# Fitting a minibinder to a cupin's strands and loops

A surface built from strands and loops poses a mixed chemical problem. Its greasy side chains favor burial, while its charges and exposed backbone need new partners for any water they lose. Here that surface belonged to a cupin type-2 domain-containing protein from a Dehalococcoidia bacterium, and the binder was a helical protein of 68 residues.

Target sequence: MRIIRQPDVPKEEATNRAIFFGGRVFSQGFVDSNSSKFFNMAVVSFEKGARNKFHVHSSDQILYVTDGTGIVATEDQEHIVSSGTTIHVPAGEKHWHGATGNSEFAHITITSVGSTTEIL

Starting binder: QPVMSIEEFKEYAKENVHDEQSAKRAIRRLRRLLRQAEDDGNDRDVRRVRRNLRYARDLLDKYQGGRI

Co-folded model of the target and the binder:
């Protein structure tokens, strides 16, 4: 059994990854293939205005909003989401998400070990 | 031991680089090999390792989708 408090995990800057734009982005890893055969789990934190580009995952993705207000969008719709919201993104569904212009945004992300991402 | 060609590295990666953590391990190994090749003045090995590093970093970016 591993018990991990979020404040004890250093934020790593992810801003320079090609998928992000519009502001700074940080990640905190909690579960990966060193400790699980099945789950990747992290927290991703977006400064206001920071977003990712349209992309797909090879696995399902679960997002759970922990802080602030963000946007989750498909090609057809945009949704404003806030703390306590779960978003299920099926494998292959084109989407993006990030902070609004006026708020930070942070969420849990869960995917399978070995999930890949393709920027569109 | 000889530094892999890009073709050999791509075949190696099919079996051994299959998630974020295995991609990170491969990059750490390639960074050590790059430092060694530079210290040895082996220009061919430097070029090979740099090419393999670019490919491994592209794989890492794909597998870091769990951090978006």
């Amino acid at each position: 059994m591993r018990i991990i408090r979020q404040p004890d995990v250093p934020k790593e800057e992810a801003t320079n990854r090609a998928i992000f734009f519009g502001g700074r982005v940080f990640s905190q890893g909690f579960v990966d293939s060193n400790s699980s055969k099945f789950f990747n789990m992290a927290v991703v934190s977006f400064e206001k205005g920071a977003r990712n580009k349209f992309h797909v995952h090879s696995s399902d993705q679960i997002l759970y909003v922990t802080d602030g207000t963000g946007i989750v969008a498909t090609e057809d719709q945009e949704h404003i989401v806030s703390s306590g919201t779960t978003i299920h993104v099926p494998a292959g569904e084109k989407h993006w998400h990030g902070a609004t212009g006026n708020s930070e945004f942070a969420h849990i992300t869960i995917t399978s070990v070995g999930s890949t991402t393709e920027i569109l | 031991q000889p530094v892999m060609s890009i073709e050999e590295f791509k075949e190696y990666a099919k079996e051994n680089v299959h998630d974020e953590q295995s991609a990170k391990r491969a990059i750490r190994r390639l960074r050590r090999l790059l430092r060694q090749a530079e210290d040895d003045g082996n220009d061919r090995d430097v070029r090979r390792v740099r090419r393999n590093l670019r490919y491994a970093r592209d794989l890492l970016d794909k597998y870091q989708g769990g951090r978006i």

All structures and binding effects here were model predictions, and experiments might disagree. Each step was compared with the reference, the best design up to that point. Residues belong to the binder unless labeled as the target's.

## Step 1: Y to H at position 63, R to I at 67

Both residues sat in helix 3, with no assignable contacts because the starting binder lacked a reliable placement. The pair weakened predicted binding. Placement stayed uncertain, leaving no structural explanation, and the start remained the reference.

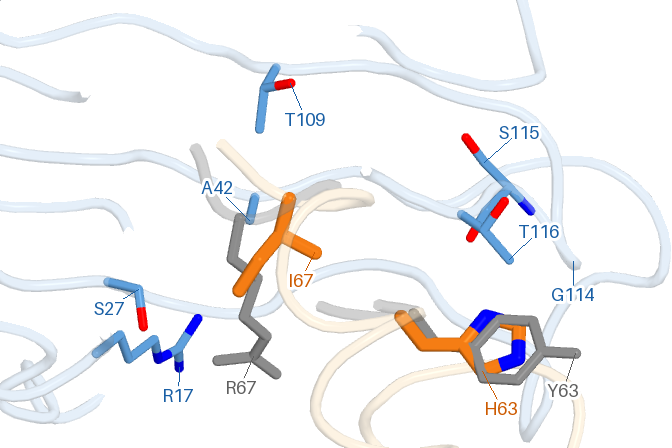
The swaps at 63 and 67 (old side chains gray, new orange), with target R17, A42 and S115 in blue. Only one of the repeated predictions is pictured each time, with dashes for its possible hydrogen bonds; the text goes by what most predictions agree on, which may be fewer bonds.

## Step 2: Q to V at position 21, D to T at 61

Neither Q21 in helix 2 nor D61 in helix 3 had a known partner. With these swaps, the binder was predicted to bind less readily. Again no contacts explained why, and both were dropped.

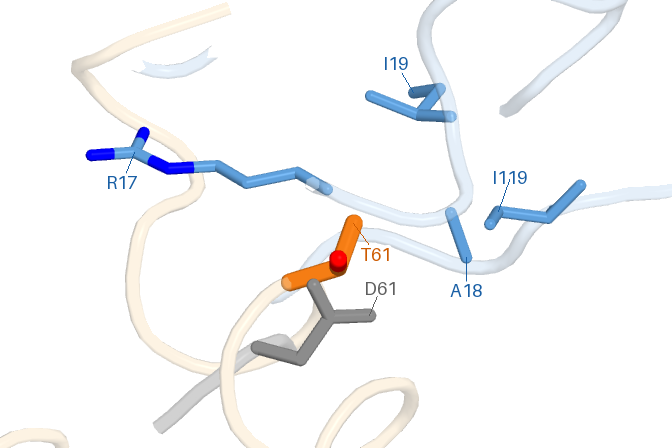
D to T at position 61, with target R17, I19 and I119.

## Step 3: G to L at position 65, R to K at 67

These residues, late in helix 3, also had no defined contacts. When leucine and lysine were introduced, predicted binding improved, and this became the reference.

The binder now settled into place. L65 nestled against target R17, I19, T117 and I119, its backbone hydrogen-bonding to that threonine. K67 touched target N40 and formed a salt bridge with target D32. Nonpolar burial beside a charge pair plausibly helped, though neither swap was tested alone.

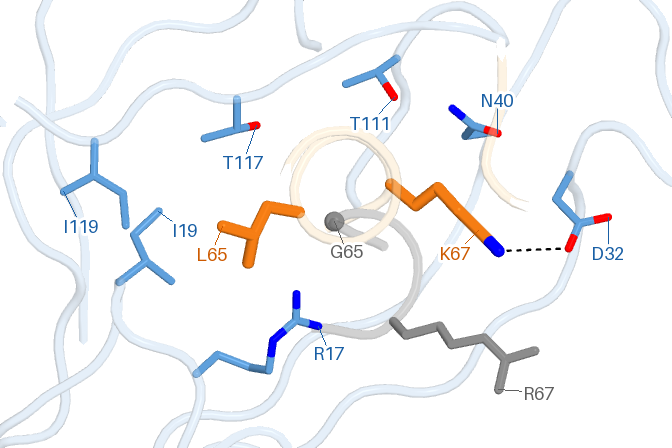
An overlay of the swaps at 65 and 67, with target I19, D32 and I119.

## Step 4: Y to E at position 63, K to I at 67

Y63 had rested on target G114 and T116, while K67 paired with target D32. With both replaced, predicted affinity fell sharply, and the reference stood. The variant had no clear placement, perhaps because it lost both ring packing and a salt bridge.

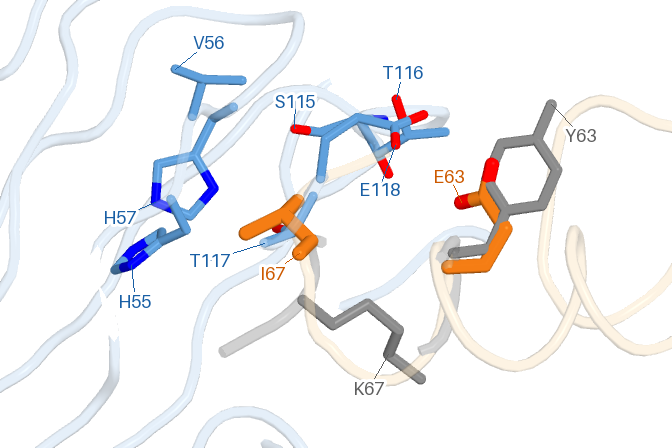
An overlay of the swaps at 63 and 67, with target H57, S115 and T116.

## Step 5: L to A at position 65, K to R at 67

L65 had covered target I19 and I119, and K67 had met target D32. The swaps greatly weakened predicted binding and were discarded. Docking became uncertain. Alanine probably covered too little surface, although arginine's different shape could also have mattered.

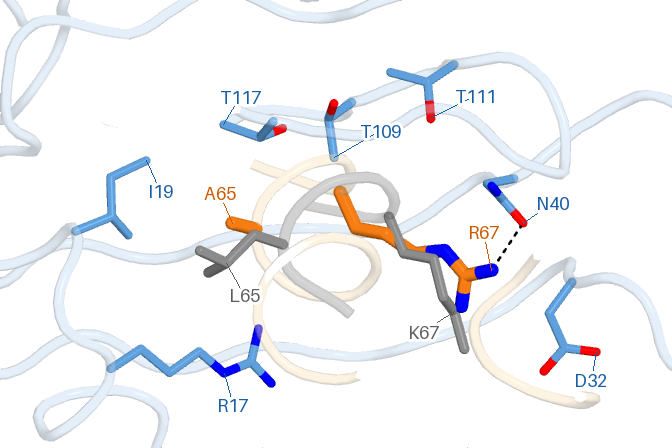
The swaps at 65 and 67, with target I19, D32 and N40.

## Step 6: Q to A at position 21, D to E at 58, G to S at 66, I to Q at 68

Q21 had hydrogen-bonded to target N34, and the G66 backbone to target T111 and T117. I68 lay against target F20 and V44, while D58 had no lasting partner. The variant was predicted to bind far less readily and was set aside. Without a dependable structure, blame could not be divided among the swaps.

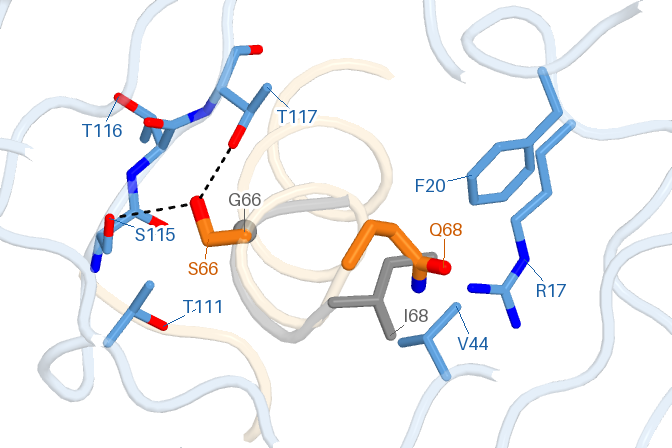
The swaps at 66 and 68, with target F20, V44 and T117.

## Step 7: D to E at position 19, Q to R at 64, L to R at 65, G to Q at 66

Loop residue D19 had hydrogen-bonded to target S33, and Q64 to target R17. L65 and G66 both held target T117. Once the swaps were introduced, modelled binding weakened greatly, and none was kept. No stable arrangement emerged, possibly because the arginines repelled target R17 or glutamine crowded position 66.

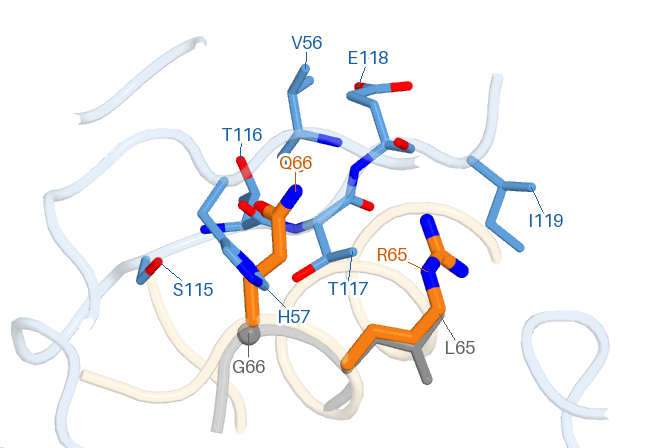
An overlay of the swaps at 65 and 66, with target T117 and I119.

## Step 8: K to P at position 62, Q to E at 64, L to F at 65, K to I at 67

K62 had bonded backbone to backbone with target T117 and paired with target E118. Q64, L65 and K67 met target R17, I19 and D32, respectively. Computed affinity fell steeply, so the reference stayed. The new contacts were unresolved, but proline may have distorted the backbone while both lysine salt bridges were lost.

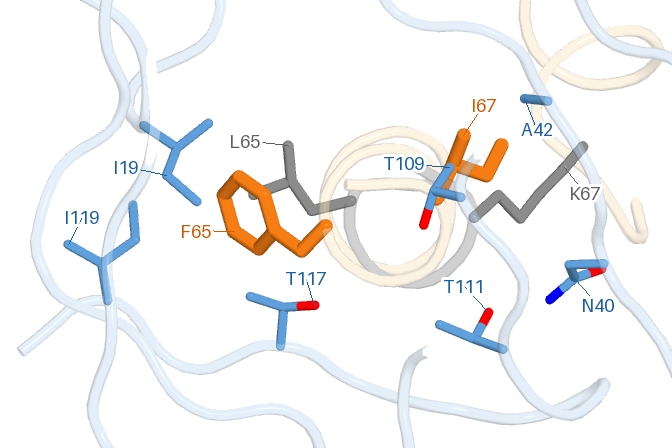
The swaps at 65 and 67, with target I19, N40 and I119.

## Step 9: K to R at position 62, K to D at 67

These lysines had paired with target E118 and D32, respectively. Replacing them severely weakened predicted binding, so both stayed. The variant could not be placed reliably. Arginine preserved its position's charge, making aspartate near target D32 the likelier, though unproven, cause.

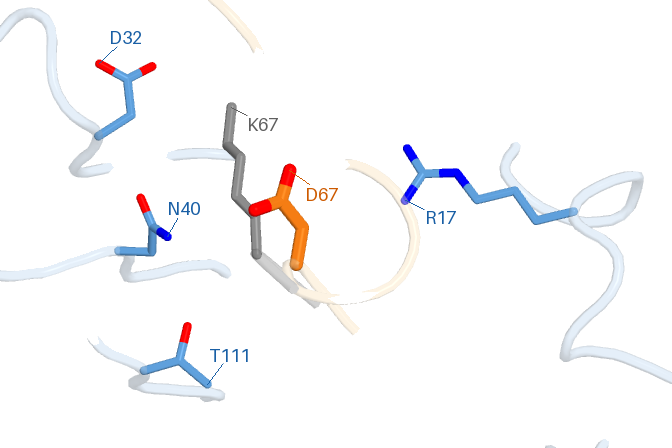
K to D at position 67, with target D32 and N40.

## Step 10: Q to N at position 21, D to W at 61, Q to I at 64, G to Q at 66

D61 had held target R17 by a salt bridge, and Q64 by a hydrogen bond. Q21 bonded to target N34, and G66 to target T111 and T117. The binder was now expected to bind much less readily, and the swaps were dropped. Its position became unclear, perhaps partly because target R17 lost those polar partners.

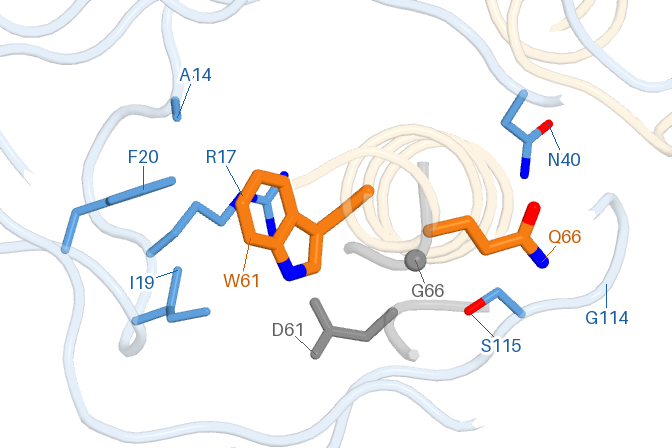
The swaps at 61 and 66, with target R17, I19 and S115.

## Step 11: H to D at position 18, D to E at 19, G to A at 66, I to Q at 68

H18 had grazed target G114, D19 bonded to target S33, G66 to target T111 and T117, and I68 covered target F20 and V44. With the swaps introduced, predicted binding weakened sharply, leaving the reference unchanged. No trustworthy contacts remained. As in step 6, putting polar glutamine against a greasy patch was one possible cost.

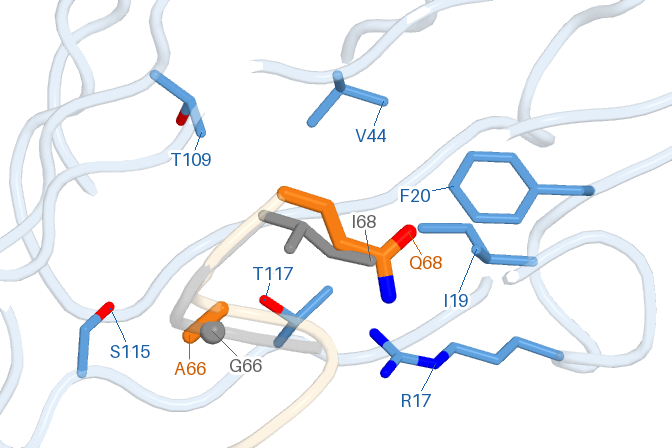
The swaps at 66 and 68, with target F20, V44 and S115.

## Step 12: G to Y at position 66

Glycine had reached target T111 and T117 through its backbone. When the binder carried tyrosine instead, computed affinity plunged, and the swap was rejected. This change alone unsettled the docking, suggesting there was no room for a large ring.

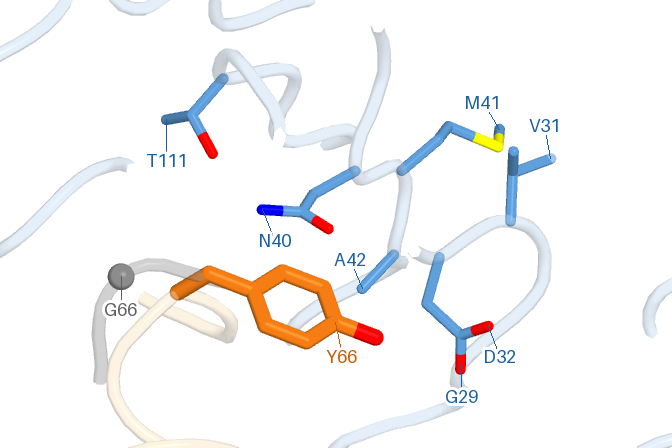
G to Y at position 66, with target N40, A42 and T111.

## Step 13: G to S at position 66

The same glycine, with its backbone bonds to target T111 and T117, became serine. This improved predicted binding and gave a new reference.

S66 kept both bonds and added hydrogen bonds to the backbone of target S115, T116 and T117 and the side chains of target S115 and T117. Y63 also gained contact with target S115. D19, Q64 and L65 lost their hydrogen bonds, but a small hydroxyl in a polar niche apparently outweighed that. Serine alone therefore did not explain step 6.

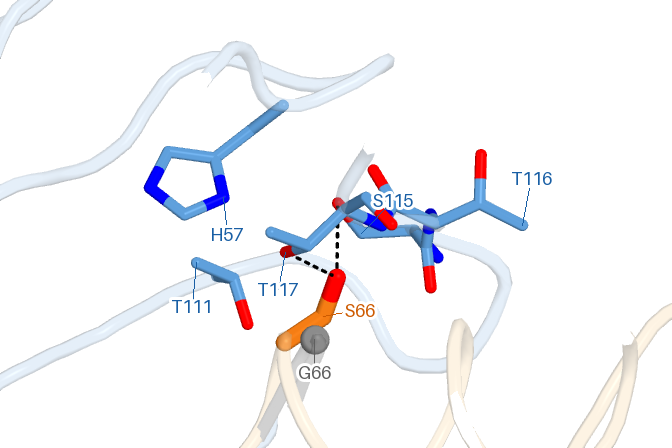
G to S at position 66, with target T111, S115, T116 and T117.

## Step 14: D to E at position 19, Y to L at 63, Q to L at 64, K to Q at 67

D19 had touched target V113, Y63 lay along target G114 to T116, Q64 brushed target R17, and K67 paired with target D32. The altered binder was predicted to bind far less readily and was not kept. It found no convincing placement, plausibly from losing both ring and charge, as in step 4.

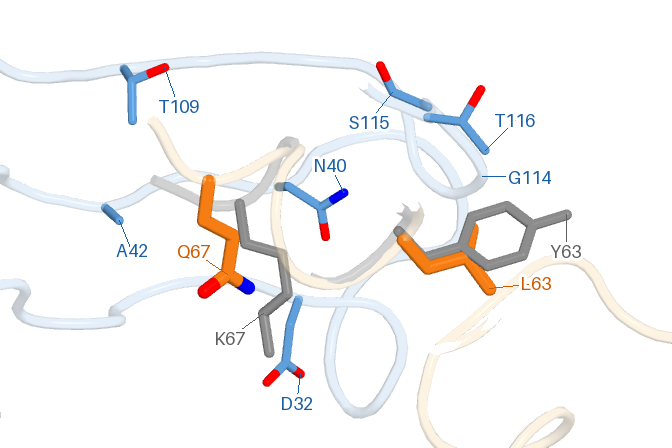
The swaps at 63 and 67, with target D32, G114 and T116.

## Step 15: D to Q at position 61, K to Y at 62, L to I at 65, S to D at 66

D61 and K62 had paired with target R17 and E118, L65 covered target I19 and I119, and S66 bonded along target S115 to T117. After these swaps, modelled binding weakened greatly, and the reference held. Contacts could not be assigned, but losing salt bridges and burying an aspartate were both plausible penalties.

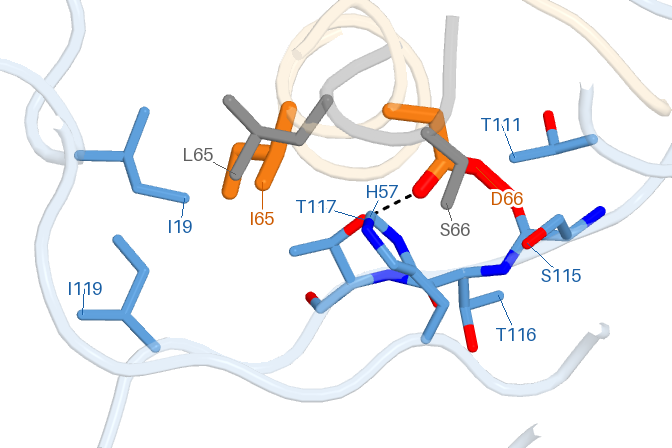
The swaps at 65 and 66, with target I19, S115 and T117.

## Step 16: Y to W at position 12, D to N at 19, I to V at 27, E to Q at 38

Only D19 had a steady contact, with target V113. Y12 sat in helix 1, and I27 and E38 in helix 2. With all four swaps, predicted affinity rose, and they were kept. N19 touched target S33 as well as V113. Removing negative charge near target D32 may have helped, but the contacts explained little and no swap was isolated.

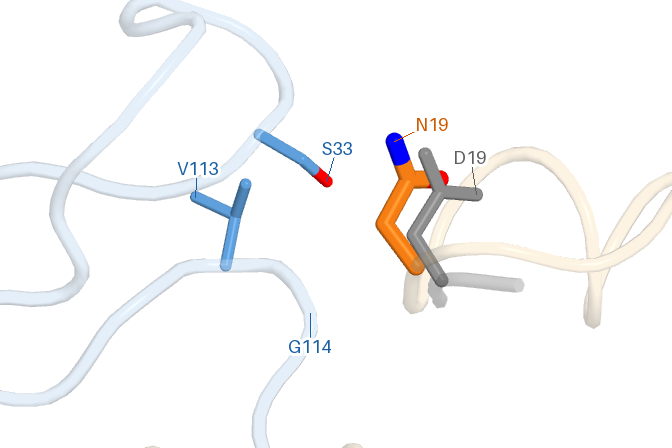
D to N at position 19, with target S33, V113 and G114.

## The resulting design

The step 16 design was the best overall, with far better predicted binding than the start. It carried W12, N19, V27, Q38, L65, S66 and K67.

Final binder: QPVMSIEEFKEWAKENVHNEQSAKRAVRRLRRLLRQAQDDGNDRDVRRVRRNLRYARDLLDKYQLSKI

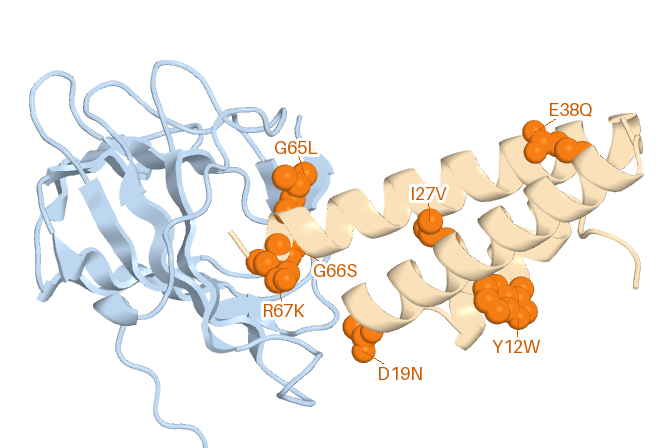
The final complex, with the target pale blue, the binder pale orange and changed side chains as orange spheres.

## What this target wants

The predictions favored an interface carried by binder positions 61 to 68. Nonpolar side chains suited 65, against target I19 and I119, and 68, against target F20, while tyrosine at 63 lay along the target's G114 to T116 loop. Position 66 favored a small hydrogen-bonding side chain, serine.

Around these, the favored design offered K67 to target D32, D61 and Q64 to target R17, and the K62 backbone to target T117. Neutral amides at 19 and 21 met target S33 and N34, though E20 remained near the like charge of target D32.

The clearest thing to avoid was a bulky ring at 66. With less certainty, because those swaps came in groups, the predictions also disfavored shrinking or charging L65, making I68 polar, replacing Y63 and removing the positive charge at 67.